Student: How can a minibinder grip an archaeal ubiquitin-like domain-containing protein at a site that mixes a strand's backbone hydrogen-bonding groups, nonpolar side chains and acidic residues?

The target is: MGSEFNITVIVSSSSKEVTLAVTDSNSVNSIMETLVETLHLSQKYVLTDDSNRILSGSLTCSDCGFHEGSKLLLIPDPTGGFYS

The starting binder is: SEEEEVYEIEVDVDEIDRLVDIIRRILRRYGIYLSDRFFEDIEALRREEDDEEREVIFIPRADGGMPLIIFRLRNGRIRARIIIRRRRREEEQ

The two are predicted to dock like this:
Amino acid sequence: MGSEFNITVIVSSSSKEVTLAVTDSNSVNSIMETLVETLHLSQKYVLTDDSNRILSGSLTCSDCGFHEGSKLLLIPDPTGGFYS
Amino acid sequence: SEEEEVYEIEVDVDEIDRLVDIIRRILRRYGIYLSDRFFEDIEALRREEDDEEREVIFIPRADGGMPLIIFRLRNGRIRARIIIRRRRREEEQ
């Protein structure tokens, strides 16, 4: 079993925070799927790090350098507004 | 039909350690044992800035499902809602 640690995701423009347990091998995609399901998100969102970089869904927590107490921001996908 | 059990507890913020004990007992009935870090994060919800409502959601297992624990903090009180969805195939029998 991988060592679990907590990360906190702040949902932009709301008063919601989500603290979730992850492992080094969890992908950003799996985190996003969990957030979409739990928060019932209907729009496309992206996860950003503390440098405001959009994280690729294929990266793992290890790839992103997440650790216990890492804070992330969930924002609406800016490219989602450009589909037309 | 789906099987979902919901527990709601509300305490004053200064009784948060009692809330943690209740949550541990509830989760233990379902074989759910969370790290001390998760419970420390709950205790840290005590707020000095408390003139606005806050909602803090915990998804304490890495598989992303259960339990779901939702705290609403308002006016020096904490309301916790613990949602546990387990075996939902009872009607298959």

Tutor: All structures and outcomes here come from computation, not experiment. Initially, the binder's second strand pairs with target Glu17, Thr19 and Ala21, while its second helix reaches target Asn6 and Glu68.

Student: What does the binder's first round of replacements, E5Y/D41N, do?

Tutor: It scores far below the start, which remains the current lead. Binder Asp41 hydrogen-bonds to target Asn6 near the like-charged Glu68, while binder Glu5 has no steady contact. The variant cannot be placed reliably, leaving the cause unclear.

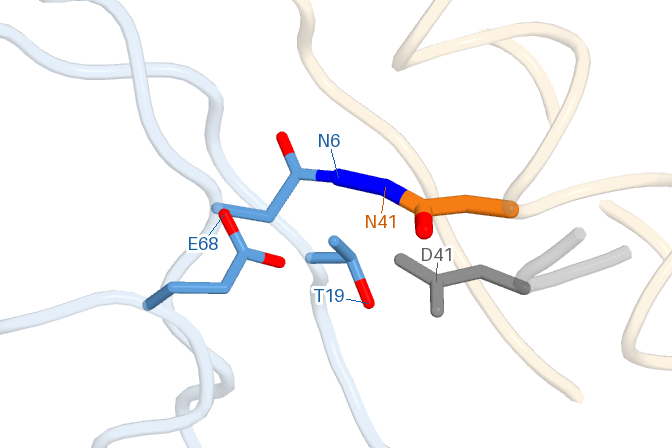
D41N near target Asn6 and Glu68, with the old side chain gray, the new orange and target residues blue. Throughout, dashed lines are the polar contacts of just the one model drawn; the text follows the consensus of the predictions, so the two can differ.

Student: And D41N/P60V/R61L?

Tutor: This comes out ahead in the prediction and becomes the current lead. Binder Pro60 and Arg61 only graze the target. In a shifted pose, Val60 meets target Ala21, and Leu61 bonds to that residue's backbone while nestling against target Leu20, Val22, Asn26 and Thr34. Binder Asn41 keeps its hydrogen bond without the charge. Better strand pairing and less repulsion may both contribute.

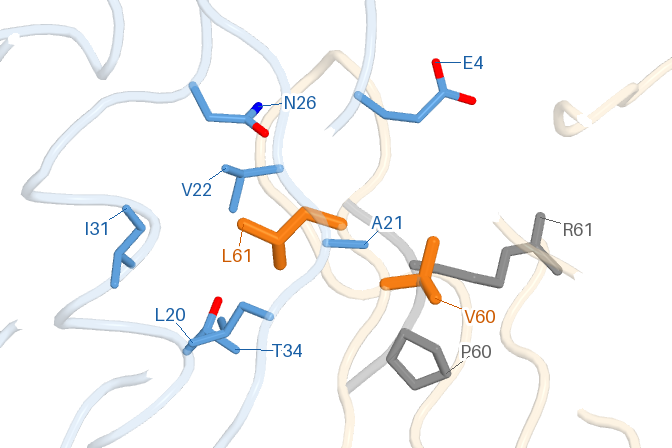
R61L and P60V near target Leu20, Ala21 and Val22.

Student: What about I57L/F58A/L61A?

Tutor: Predicted affinity is much lower, with no dependable pose. These binder strand residues cover target Val18 through Val22 in the lead, so two alanines probably sacrifice nonpolar contact.

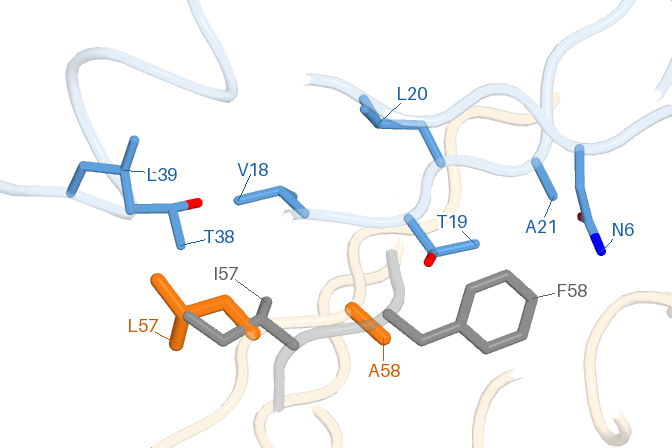
I57L and F58A near target Val18, Thr19 and Leu20.

Student: How does F38H/D63V fare?

Tutor: It scores far below the lead, and its placement is uncertain. Binder Phe38 only brushes target Glu4, and binder Asp63 bonds to target Asn26 through its backbone, so the contacts explain little.

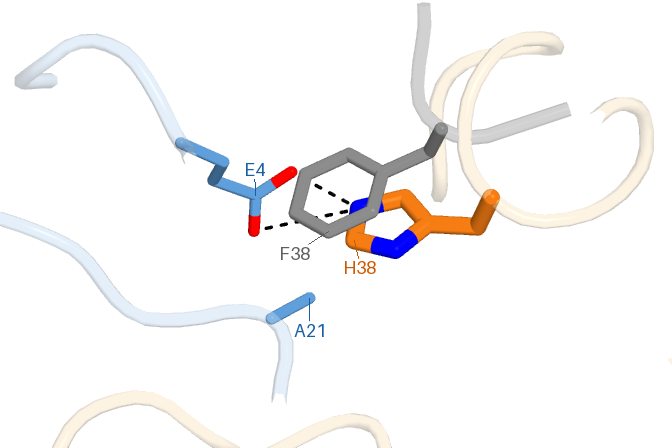
F38H beside target Glu4 and Ala21.

Student: And F38H/N41Q/I59G?

Tutor: It comes out far behind in the prediction, without a credible pose. Binder Ile59 lies against target Val18, Leu20, Thr34 and Thr38. Glycine removes that side chain and may loosen the strand, while glutamine may misplace the amide facing target Asn6.

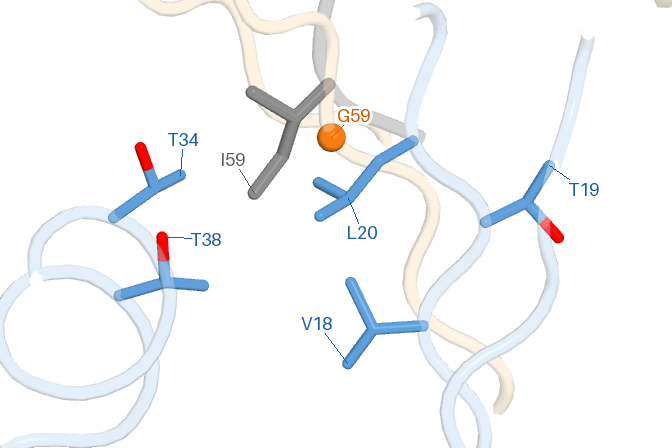
I59G among target Val18, Leu20, Thr34 and Thr38.

Student: What happens with F38L/F58L/P67N?

Tutor: Predicted affinity is far lower. Binder Leu58 keeps target Thr19 but loses phenylalanine's contacts with Leu20 and Ala21. Binder Asn67 only skims target Thr34, where proline rests firmly, and binder Leu38 stays marginal. New contacts from binder Val56 apparently cannot compensate.

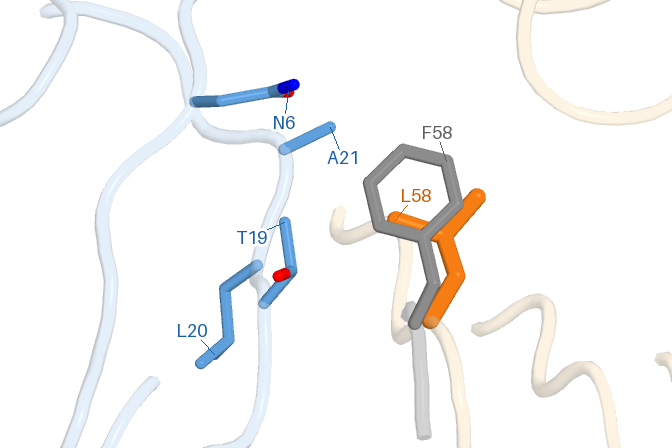
F58L beside target Thr19, Leu20 and Ala21.

Student: And E10D/E40D/M66R?

Tutor: It scores far below the lead. None of the original residues touches the target steadily. Binder Arg66 gains a salt bridge to target Glu37, but backbone bonds from binder Leu61 and Ala62 to target Ala21 and Asn26 disappear, plausibly a poor trade.

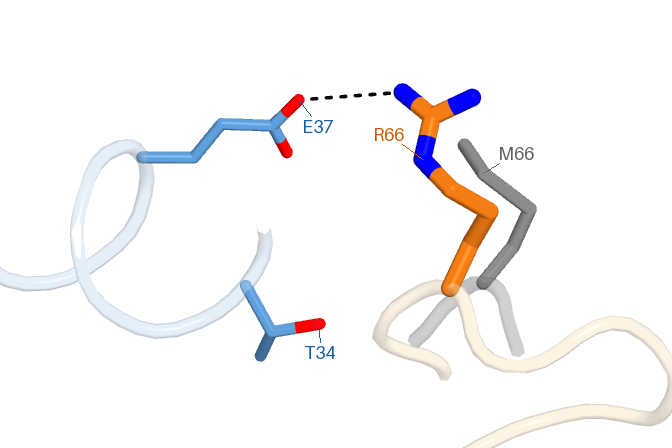
M66R near target Thr34 and Glu37.

Student: What does F38Y/R72E do?

Tutor: It falls far behind in the prediction, with no trustworthy pose. Binder Arg72 hydrogen-bonds to the backbone of target Thr38. Glutamate cannot donate that bond, though the tyrosine could also be responsible.

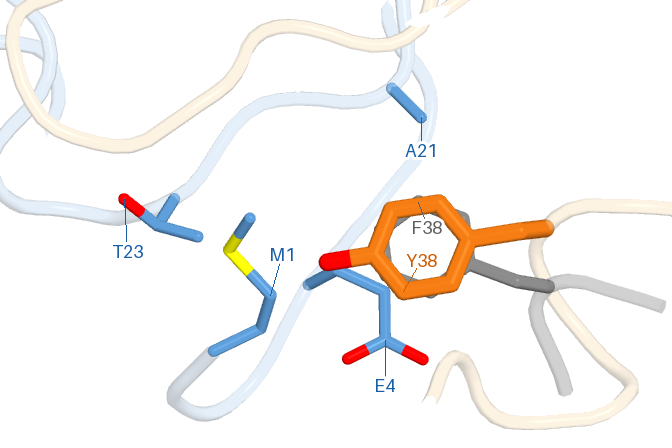
F38Y near target Glu4, Ala21 and Thr23.

Student: And G65S/I70S/R72L?

Tutor: Predicted affinity is much lower, and the pose is unresolved. Binder Gly65 and Ile70 lightly touch the target helix. Leucine also forfeits binder Arg72's hydrogen bond, and the serines might disturb the binder's fold.

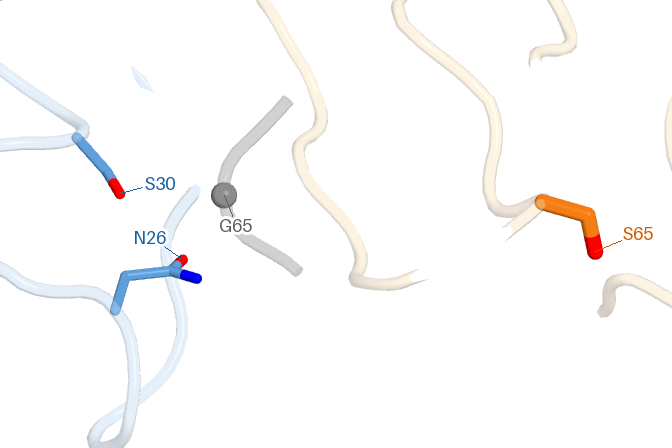
G65S, laid onto the earlier pose, near target Asn26 and Ser30.

Student: How about R37E/F38M/R54L?

Tutor: This scores far below the lead and lacks a reliable placement. Binder Arg37 forms a salt bridge with target Glu68, so charge reversal probably brings repulsion. Binder Phe38 and Arg54 make only glancing contacts.

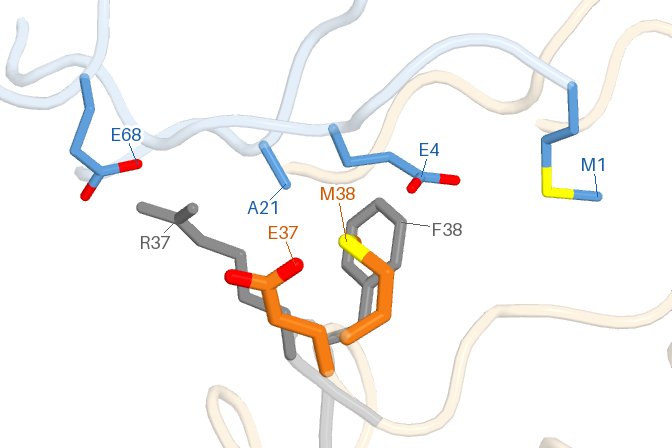
R37E and F38M near target Glu4 and Glu68.

Student: And S35R/I59A/I70V?

Tutor: The prediction puts it far behind, with no settled pose. Binder Ser35 hydrogen-bonds to target Glu4, where arginine may be too long, and alanine likely underfills binder Ile59's place between the target's strand and helix.

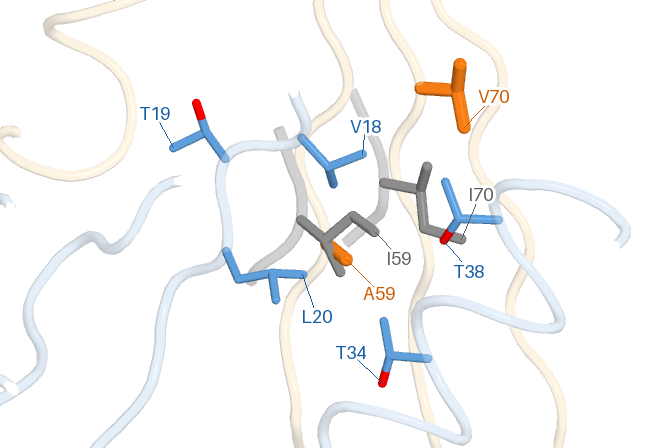
I59A and I70V near target Val18, Leu20 and Thr38.

Student: What about I59Y/P67F?

Tutor: Predicted affinity is far lower, and no convincing complex emerges. Binder Ile59 and Pro67 both rest against target Thr34, where two aromatic rings may be too bulky.

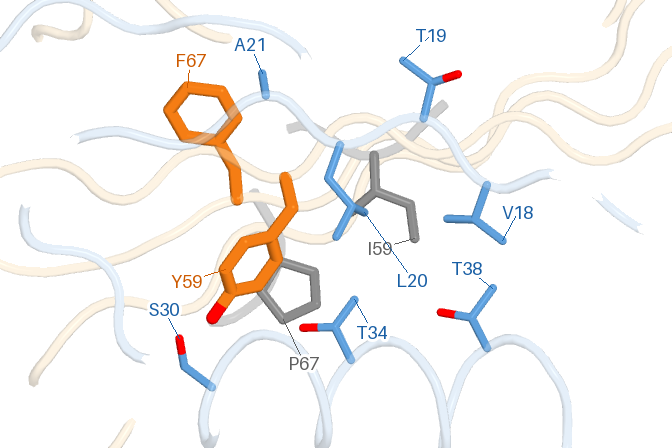
I59Y and P67F near target Leu20, Thr34 and Thr38.

Student: And I57M/D63N/G64K?

Tutor: It scores far below the lead, its pose uncertain. Binder Ile57 contacts target Val18 and pairs with Thr19, while the binder's Asp63 and Gly64 approach target Asn26 and Ser30. Losing a branched strand residue or a flexible loop glycine could matter.

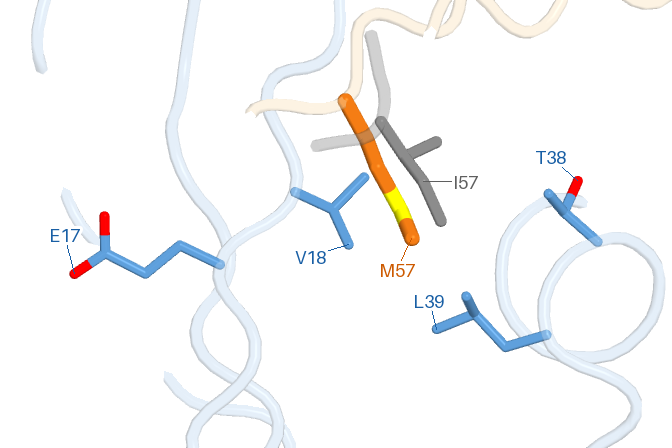
I57M near target Val18, Thr38 and Leu39.

Student: What comes of I59P/L61R/A62D?

Tutor: It lands far behind in the prediction, without a dependable placement. In the lead, these positions make backbone bonds to target Thr19, Ala21 and Asn26. Proline lacks the amide hydrogen for pairing, and the new charges probably suit this partly nonpolar surface poorly.

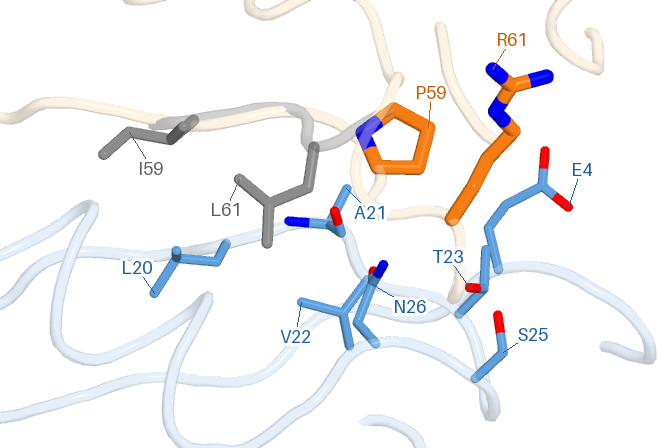
I59P and L61R, laid onto the earlier pose, near target Leu20, Ala21 and Asn26.

Student: And R37Q/L61A?

Tutor: Predicted affinity is much lower, with the pose in doubt. Glutamine cannot keep the salt bridge to target Glu68, and alanine lacks leucine's reach toward target Leu20 and Val22. Either loss could explain it.

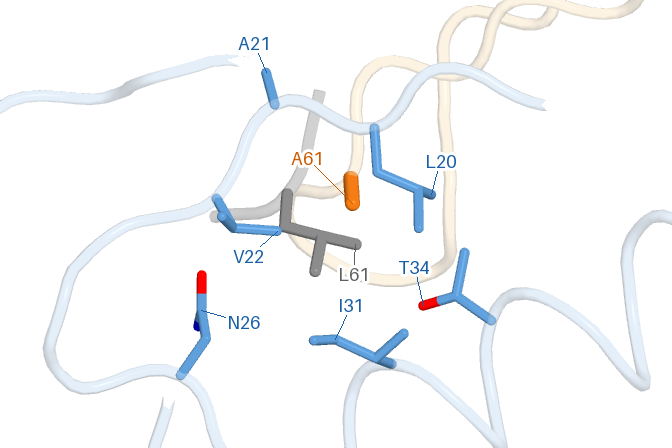
L61A near target Leu20, Val22 and Thr34.

Student: How does D12S/L45R fare?

Tutor: It scores above the current lead and takes its place. Neither position contacts the target steadily, before or after, so the effect seems indirect. Binder Arg37 and Phe38 gain contacts with target Glu4 and Thr23 respectively, while binder Leu61 trades target Leu20 and Val22 for Ser30.

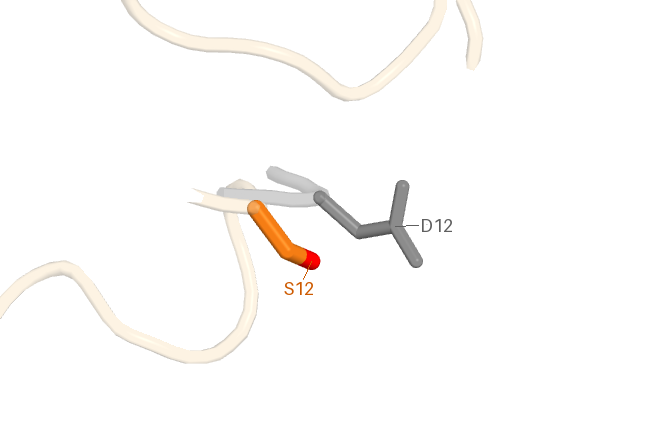
D12S, with no target residue close enough to draw.

Student: And I32V/V60I/L68T?

Tutor: Predicted affinity is higher, so these replacements are kept. Binder position 32 still has no steady contact, position 60 still grazes target Ala21, and Thr68 touches target Thr34 less than leucine does. The contacts do not explain the gain.

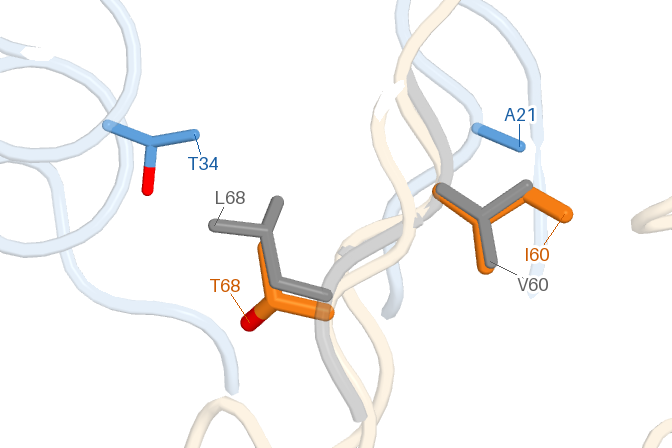
L68T and V60I near target Thr34 and Ala21.

Student: Which design is best overall?

Tutor: That one, carrying D12S/I32V/D41N/L45R/P60I/R61L/L68T. It scores far above the start, with a confidently modelled interface.

Its sequence is: SEEEEVYEIEVSVDEIDRLVDIIRRILRRYGVYLSDRFFENIEARRREEDDEEREVIFIILADGGMPTIIFRLRNGRIRARIIIRRRRREEEQ

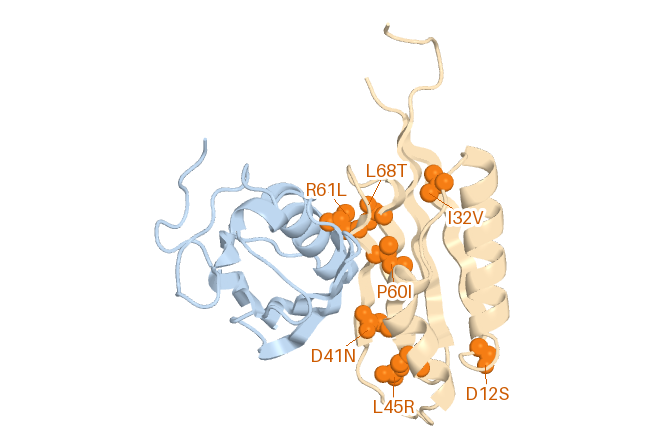
The final complex, target pale blue and binder pale orange, with side chains that differ from the start as orange spheres.

Student: So what does this target want from a binder?

Tutor: The predictions favor a nonpolar binder strand paired with target Thr19 and Ala21. Along it, branched Ile57 and Ile59 sit between the target's strand and helix, Phe38's fellow aromatic Phe58 covers target Thr19, and Leu61 reaches target Asn26, Ser30 and Ile31.

Around that strand, they favor binder Ser35 bonding to target Glu4, positive Arg37 facing target Glu68, the Phe38 ring against target Ala21 and Thr23, neutral Asn41 at target Asn6, and Arg72 donating to target Thr38's backbone.

They disfavor shrinking or enlarging binder Ile59, putting proline there, trimming Phe58 or Leu61, replacing Phe38, Arg37 or Arg72, and trading backbone bonds for a peripheral salt bridge. Because every round combines replacements, each single-position preference remains an inference.